The target is an anti-sigma factor antagonist from Planctomycetota.

Target sequence: MSDAFRIERHGDVAVVVPSSEVESLQWELIEEAADLVVAPISQMEVPMVVIDLSEVEFFGSVFLSLLLRTWKSVYQQGGTMVLCGVSQRARELLKLTALDTLWAIYETREEAMQVLQAD

Starting nanobody sequence: EVQLVESGGGLVQAGESLRLSCAASGSLSRIYFMGWYRQPPGKQREGVAAILLGNFIFYAESVKGRFAISKANAKNTVYLQMNSLRPEDTAVYYCKVEDLLGDYWGQGTQVTVSS

In silico complex, binder last:
């Protein structure tokens, strides 16, 4: 589990990089996975978060529920969460669940970071 | 605000059945997680069953084939049908609901299975 996520700080922006291990995330591990992602974000005052999905080809309902939990934490702190690097398969899941309008999606990490760092 | 009320627990003998229910009240938004956890005596809370995103159902290996989770969307209620109960199923059972605005837990209901 500890290798499932990499969190990088770039100034006021946190970039969360899930590995392909999240494609098979077991539902019994969702609480532990959430703690690994949410804890660092909860220490930020106004979290600005990019979820970089470039290493993930697809994901299931467990990981999507984790993304929702993460987004709720960011939102409650007054922050912003966006996605980038989203595969075509993953975009289809977001559409089927009607979550494609909840998060802004950018093609690259650089585009996402530029939006979050704009004055 | 949002409250979860579990019911249906009790004392039963091994091999019998119980049905738990958990009703959510208050102003809920879009629910994406409904599930049951349990805490056996002296052990950590563990997941039992869940419905994710309205229709993806998961079970702990120890309860597969014996327990069935279901929901009634119009009542914001989740159920756990527990068949062929064993003494190791003895625990406090908690329901959990997540919507787009929060995470909610019930106060728990005791299930005791005697041999």
């Amino acid at each position: 589990m500890s290798d499932a996520f990499r969190i990088e700080r770039h100034g006021d922006v946190a970039v969360v990089v899930p590995s392909s291990e999240v494609e098979s995330l077991q539902w019994e591990l969702i609480e532990e996975a959430a703690d690994l992602v949410v804890a660092p974000i909860s220490q930020m005052e106004v979290p600005m978060v990019v979820i970089d999905l470039s290493e993930v080809e697809f994901f299931g309902s467990v990981f999507l529920s984790l993304l929702l939990r993460t987004w709720k934490s960011v939102y409650q702190q007054g922050g912003t969460m966006v996605l980038c690097g989203v595969s075509q398969r993953a975009r289809e899941l977001l559409k089927l669940t009607a979550l494609d309008t909840l998060w802004a999606i950018y093609e690259t990490r650089e585009e996402a970071m530029q939006v979050l760092q704009a004055d | 605000e949002v409250q979860l009320v579990e019911s249906g627990g009790g004392l039963v003998q091994a091999g019998e059945s119980l049905r738990l229910s958990c009703a959510a009240s208050g102003s809920l938004s879009r629910i994406y997680f409904m599930g049951w956890y349990r805490q056996p005596p002296g052990k950590q809370r563990e997941g039992v069953a869940a419905i994710l995103l309205g229709n993806f159902i998961f079970y702990a290996e120890s309860v597969k084939g014996r327990f069935a989770i279901s929901k009634a969307n119009a009542k914001n209620t989740v159920y756990l049908q527990m068949n062929s109960l064993r003494p190791e199923d003895t625990a406090v059972y908690y329901c959990k609901v997540e919507d787009l605005l929060g995470d909610y837990w019930g106060q728990g209901t005791q299930v005791t299975v005697s041999s």

All structures, and all effects on binding, were computed rather than measured.

## Round 1: L101Q

The CDR3 substitution L101Q left predicted binding about the same, and the starting design remained the parent, the best design so far. Leucine and glutamine both hydrogen-bonded to target Q76 through their backbone, which probably explains why the side chain mattered little.

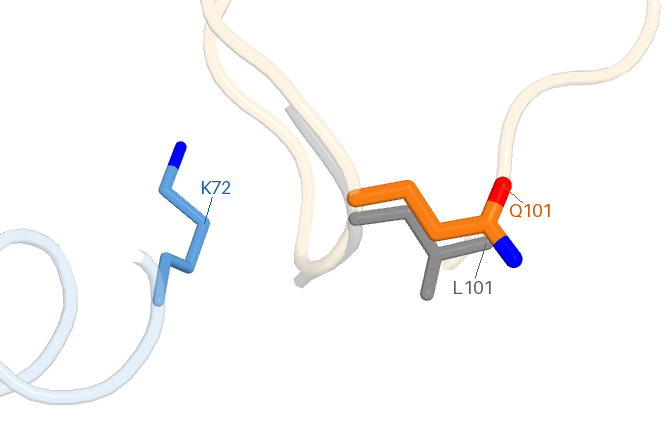
L101Q near target K72, with the old side chain in gray, the new one in orange and the target in blue. In every panel, a dashed line is a polar contact in that particular model; the text counts only contacts that most of the models share.

## Round 2: K96E

K96E, in CDR3, was predicted to impair binding severely and was dropped. The lysine had formed a salt bridge with target E31 while lying near the like-charged target R69. With glutamate, the nanobody could not be placed reliably. Reversing the charge might have suited R69, but it presumably turned the attraction to E31 into repulsion.

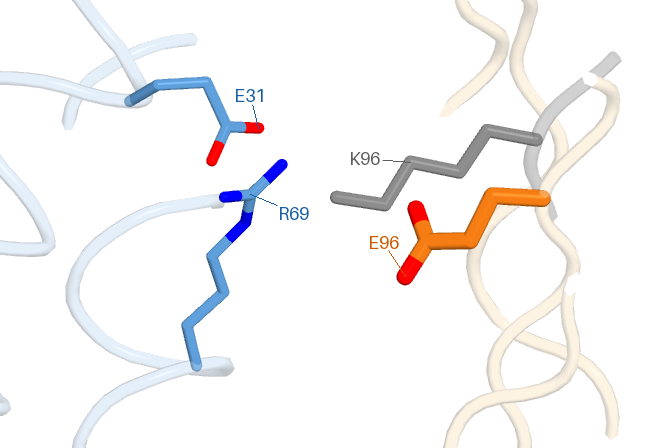
K96E with target E31 and R69.

## Round 3: K96R and L100K

Together, K96R and L100K in CDR3 made a much poorer predicted binder, so the parent stayed. No dependable model of the complex emerged. Arginine preserved the charge that had paired with target E31, though in a bulkier group, while lysine put a charge where L100 had rested against target W71. Either could have been responsible.

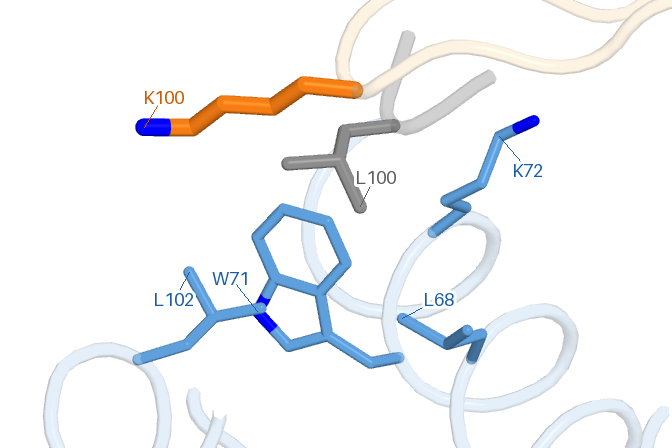
L100K among target L68, W71, K72 and L102.

## Round 4: Y32R, D99S and D103N

Combining Y32R in CDR1 with D99S and D103N in CDR3 was expected to reduce affinity sharply, and none was kept. All three original residues had engaged target K72: Y32 by packing and a hydrogen bond, D99 through its backbone, and D103 by a salt bridge. The variant's placement was uncertain, but adding a positive charge and removing two negative ones plausibly made this surface inhospitable to the lysine.

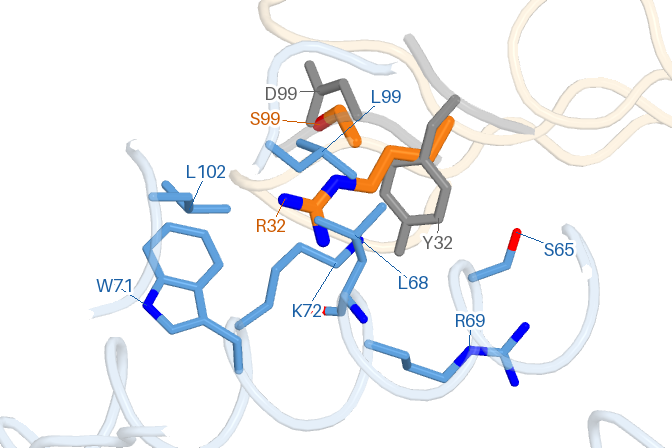
Y32R and D99S, laid onto the parent's pose, with target S65, L68, R69, W71 and K72.

## Round 5: L101V

With L101V in CDR3, the modelled interface neither improved nor deteriorated appreciably, and the parent was retained. The backbone hydrogen bond to target Q76 survived again. Both a polar side chain and a smaller branched one had now been tolerated, as befits a main-chain contact.

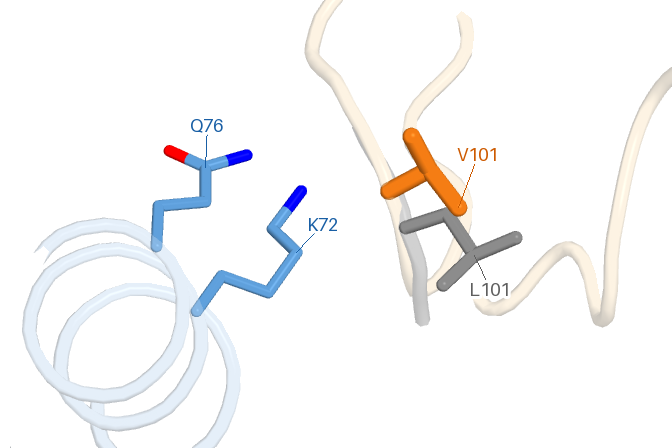
L101V beside target K72 and Q76.

## Round 6: R30Y

R30Y, in CDR1, was predicted to improve binding, and the variant became the parent. Arginine had hydrogen-bonded to the backbone of target T97 and A98, whereas tyrosine found no consistent partner. The contacts do not explain the gain.

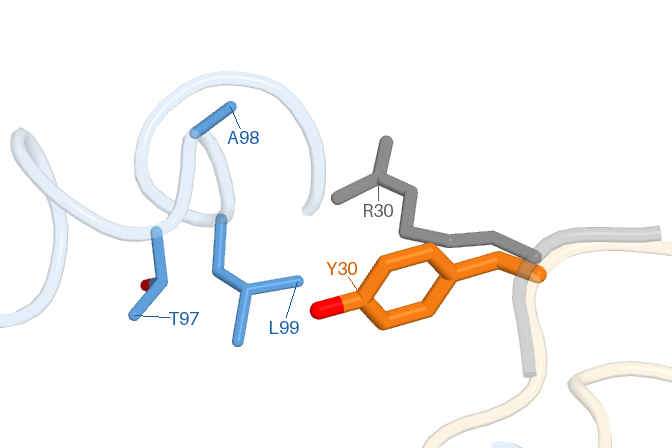
R30Y with target T97, A98 and L99.

## Round 7: Y32L

The modelled interface deteriorated greatly with the CDR1 substitution Y32L, which was discarded. Tyrosine had lain against target S65 and L68 and hydrogen-bonded to target K72. Leucine, shorter and without a hydroxyl, kept only L68. Binder L53 also lost touch with target S61, and binder Y59 lost its backbone bond to target W27, suggesting that the disturbance spread to CDR2.

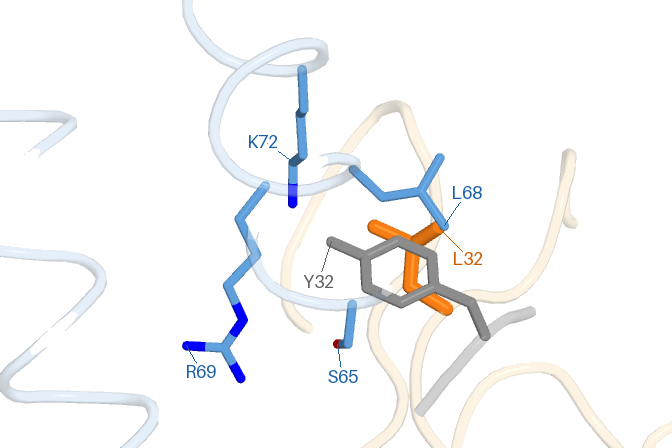
Y32L facing target S65, L68, R69 and K72.

## Round 8: F56I and E98A

F56I in CDR2 and E98A in CDR3 were jointly predicted to diminish binding drastically, and the parent stood. F56 had touched target S61, and E98 had formed a salt bridge with target R69 despite the nearby negative charge of target E31. The variant had no trustworthy binding geometry. Losing the bridge is a plausible cause, but cannot be separated from losing the aromatic ring.

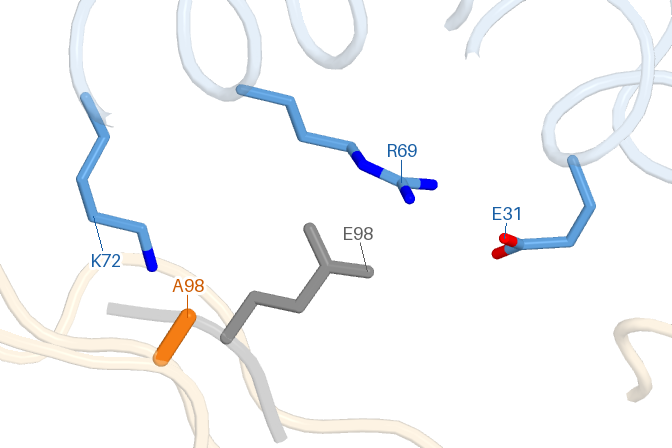
E98A with target E31, R69 and K72.

## Round 9: L53P

Expected affinity was essentially unchanged by L53P in CDR2, so it was not adopted in this round. Proline kept leucine's contacts with target S61 and L64 and added T97. Binder Y30 meanwhile reached target L99 and hydrogen-bonded to the backbone of T97. Extra contacts thus did not guarantee a better prediction.

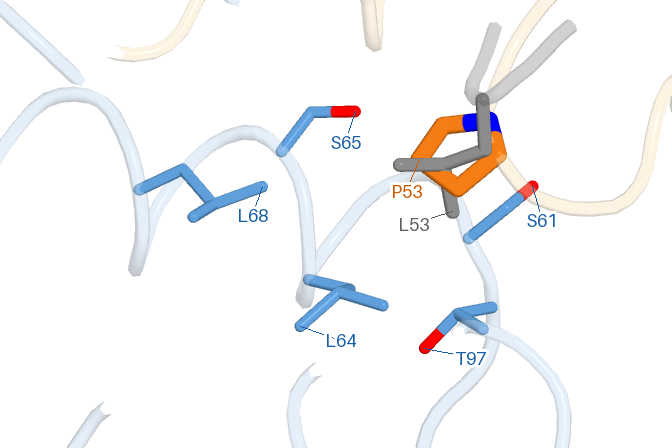
L53P among target S61, L64, S65, L68 and T97.

## Round 10: F58W and L100Q

The variant carrying F58W in CDR2 and L100Q in CDR3 was a far poorer predicted binder and was set aside. Tryptophan retained target W27 and V62 and added a hydrogen bond to S61, while glutamine still met target W71. Other contacts were reshuffled: some formed, but binder Y32, L52 and L53 lost target S65, V62 and S61, respectively. The larger ring may have displaced its neighbours, or the polar glutamine may have suited W71 poorly.

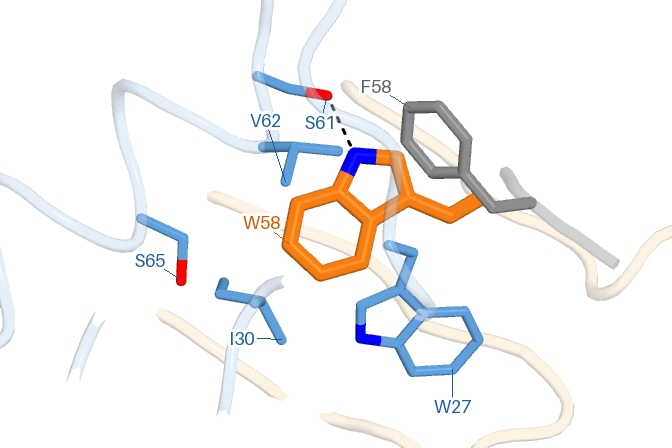
F58W with target W27, I30, S61, V62 and S65.

## Round 11: L100A

On its own, L100A in CDR3 was expected to reduce affinity greatly, leaving the parent in place. Leucine had leaned on target W71, but alanine only grazed target K72, and binder Y32 lost its contact with target S65. In this pose, a methyl group was apparently too short to reach the tryptophan.

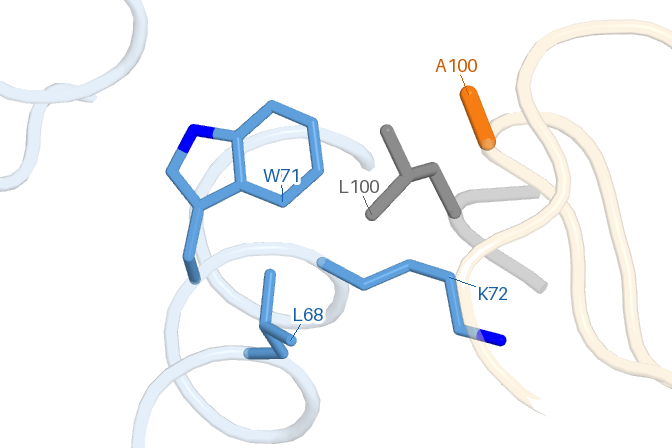
L100A near target L68, W71 and K72.

## Round 12: A50E

A50E, in CDR2, was predicted to impair binding heavily and was rejected. The small alanine had sat against target W27, and with glutamate no convincing complex was obtained. A longer, charged side chain probably lacked room there and would be costly to shield from water.

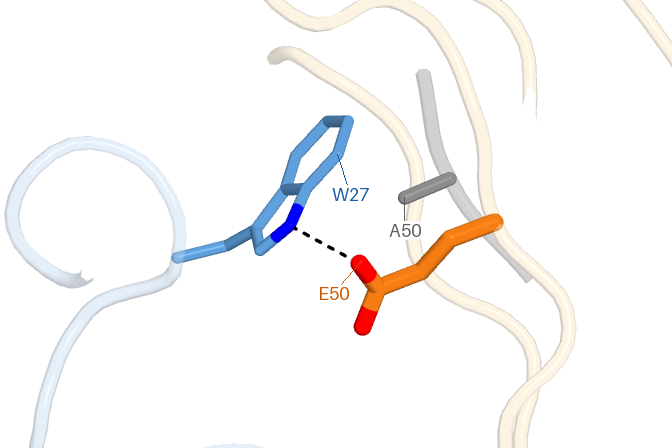
A50E beside target W27.

## Round 13: Y32N and Y59W

Pairing Y32N in CDR1 with Y59W in CDR2 gave a much poorer predicted binder, and neither was carried forward. The variant's position on the target was unresolved. Y59 had bonded to target W27 through its backbone, whereas Y32 had used its side chain to engage target S65, L68 and K72. That makes Y32N the likelier cause, although this round did not isolate it.

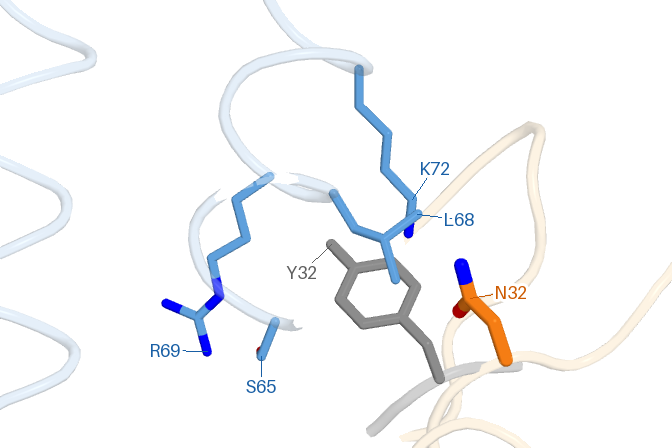
Y32N with target S65, L68, R69 and K72.

## Round 14: F58M and Y59L

With F58M and Y59L in CDR2, the modelled interface improved greatly, and this variant became the parent. Methionine kept phenylalanine's contacts with target W27 and V62 and extended to S61 and S65. L59 gave up the backbone bond to W27 and merely brushed it.

Elsewhere, binder F33 and the framework residue Y37 closed against target W27, and binder Y30 met target W71. Y32 lost its contact with target S65 and its hydrogen bond to K72, and Y37 lost its bond to target E31. Flexible methionine may have let the nanobody settle into better nonpolar packing, but the credit belongs to the pair.

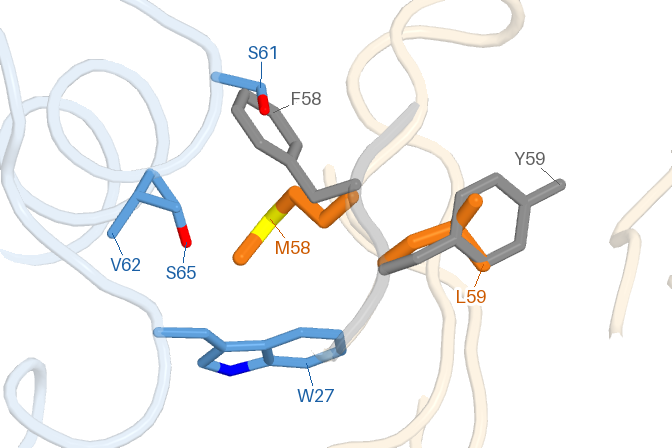
F58M and Y59L, with the old binder laid onto the new pose, beside target W27, S61, V62 and S65.

## Round 15: L53P, F56L and L100A

L53P and F56L in CDR2, together with L100A in CDR3, were predicted to boost binding, and all three passed into the new parent. P53 kept target L68 but gave up T97 and L99. L56 kept target L93 and exchanged T97 for S61. A100 retained target W71 and Y75 while losing K72 and a backbone bond to Q76. Binder Y37 gained a hydrogen bond to target W27.

Alanine now reached W71, as it had not in round 11. The rearrangement in round 14 may have made a short side chain sufficient, or the accompanying substitutions may have compensated for it.

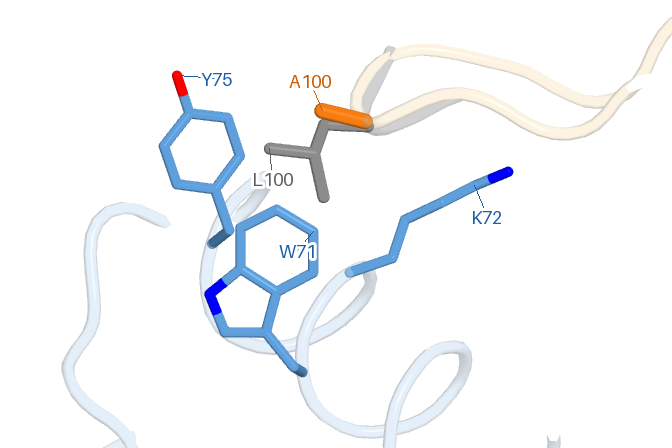
L100A with target W71, K72 and Y75.

## Round 16: L56V, M58K and D103E

A large reduction in affinity was expected from L56V and M58K in CDR2 plus D103E in CDR3, so the parent was kept. V56 lost target L93, and K58 held only target W27, abandoning S61, V62 and S65. E103 formed its salt bridge with target R69 instead of K72 and lay near the like-charged target E31. Poorer CDR2 packing and the altered charge pairing could both have contributed.

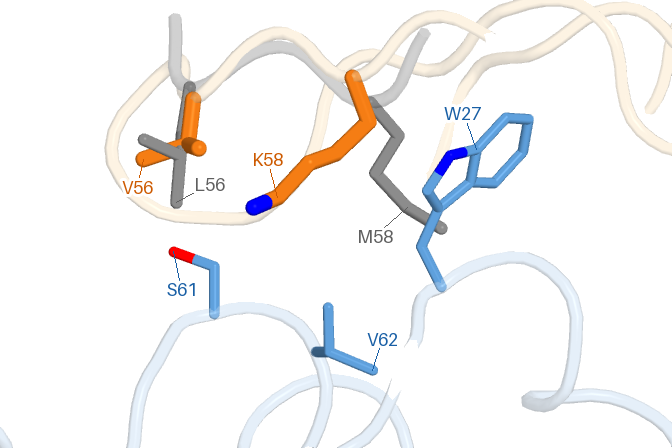
M58K and L56V, with the old binder laid onto the new pose, near target W27, S61 and V62.

## Round 17: Y32N

Tested alone, Y32N in CDR1 was predicted to diminish binding steeply and was not retained. Asparagine still touched target L68 but neither rested against nor hydrogen-bonded to target K72. The bond from binder Y37 to target W27 and the salt bridge from binder E98 to target R69 also disappeared. A short polar group seemingly could not replace tyrosine's reach and broad ring.

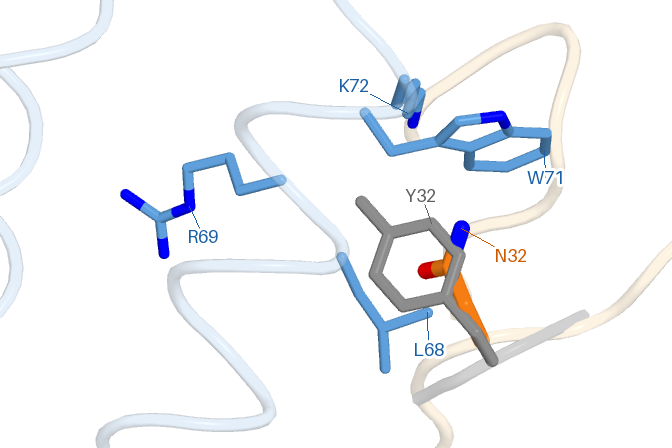
Y32N among target L68, R69, W71 and K72.

## Round 18: Y30R and F33L

The CDR1 pair Y30R and F33L produced a poorer predicted binder, and the parent stayed. Arginine regained its bond to the backbone of target T97 but gave up tyrosine's contact with W71. L33 made no lasting contact where phenylalanine had met target W27. Binder Y32 shifted from target K72 toward W71 and L102. Removing an aromatic partner from each tryptophan may have outweighed the new contacts.

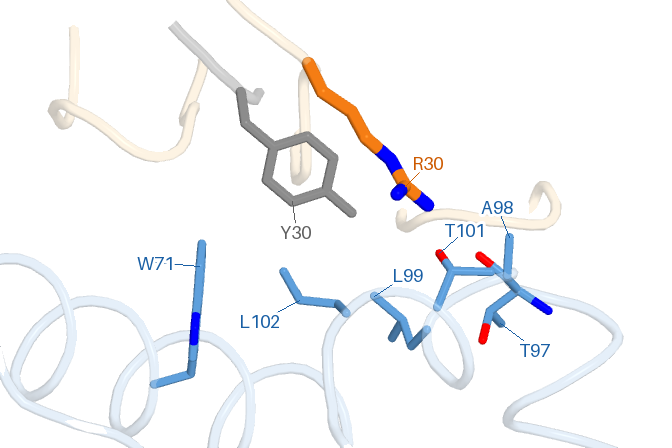
Y30R with target W71, T97, A98, L99, T101 and L102.

## Round 19: Y30A and Y32F

The modelled interface deteriorated with Y30A and Y32F in CDR1, and both were dropped. A30 no longer reached target W71. F32 touched target L68 and W71 but lost K72, having no hydroxyl to bond with it. As in round 17, binder Y37 lost its hydrogen bond to target W27, and binder E98 its bridge to target R69. This hints that the hydroxyl helped position the binder, though Y30A may share the blame.

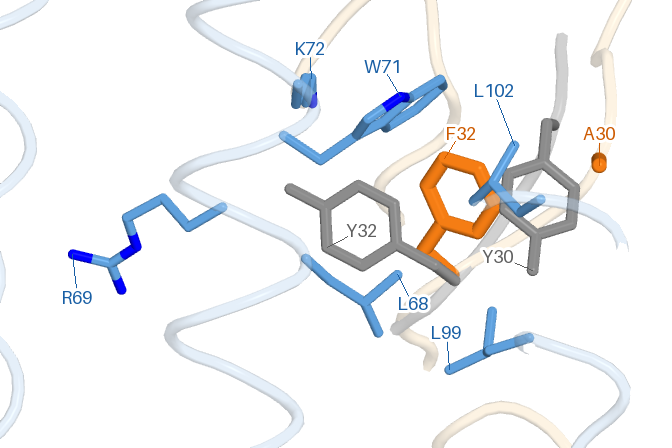
Y32F and Y30A with target L68, R69, W71, K72, L99 and L102.

## The resulting design

The best design was the parent established in round 15, carrying R30Y, L53P, F56L, F58M, Y59L and L100A. It was a far better predicted binder than the starting nanobody, and its interface was modelled with confidence.

Final sequence: EVQLVESGGGLVQAGESLRLSCAASGSLSYIYFMGWYRQPPGKQREGVAAILPGNLIMLAESVKGRFAISKANAKNTVYLQMNSLRPEDTAVYYCKVEDALGDYWGQGTQVTVSS

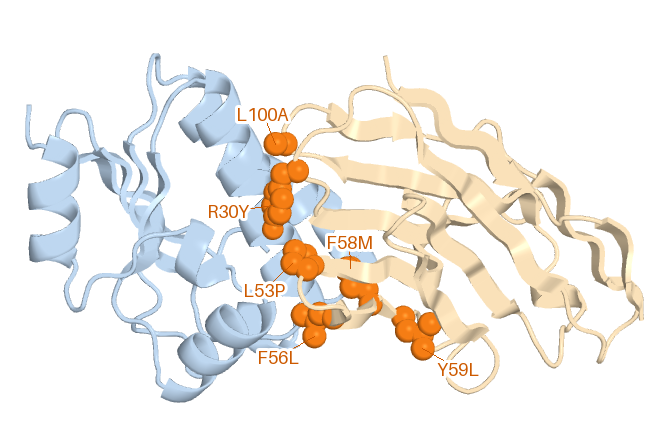
The whole final complex, with the target in pale blue, the binder in pale orange and side chains that differ from the start as orange spheres.

## What this target wants

The predictions favored uncharged, closely fitting side chains around target W27 and the helix running through S61 and L68. Binder F33, Y37, a small A50 and a flexible M58 surrounded the tryptophan, while L52, P53 and L56 lined the helix. Glutamate at binder position 50 fared badly, as did combinations containing lysine or tryptophan at 58.

Around target W71 and K72, the predictions favored tyrosines at binder positions 30 and 32, and every variant that replaced Y32 did worse. Binder position 100 suited a nonpolar side chain, with the acceptable size depending on the rest of the design. Position 101, which bonded through its backbone, tolerated both replacements tried.

The favored charge pattern kept binder K96, with E98 opposite target R69 and D103 opposite target K72. Every variant that altered these binder residues was predicted to bind far more weakly, although only K96E was tested alone. The changes to avoid, by these predictions, were disturbing that pattern, placing charge against target W27, and giving up the tyrosine at binder position 32.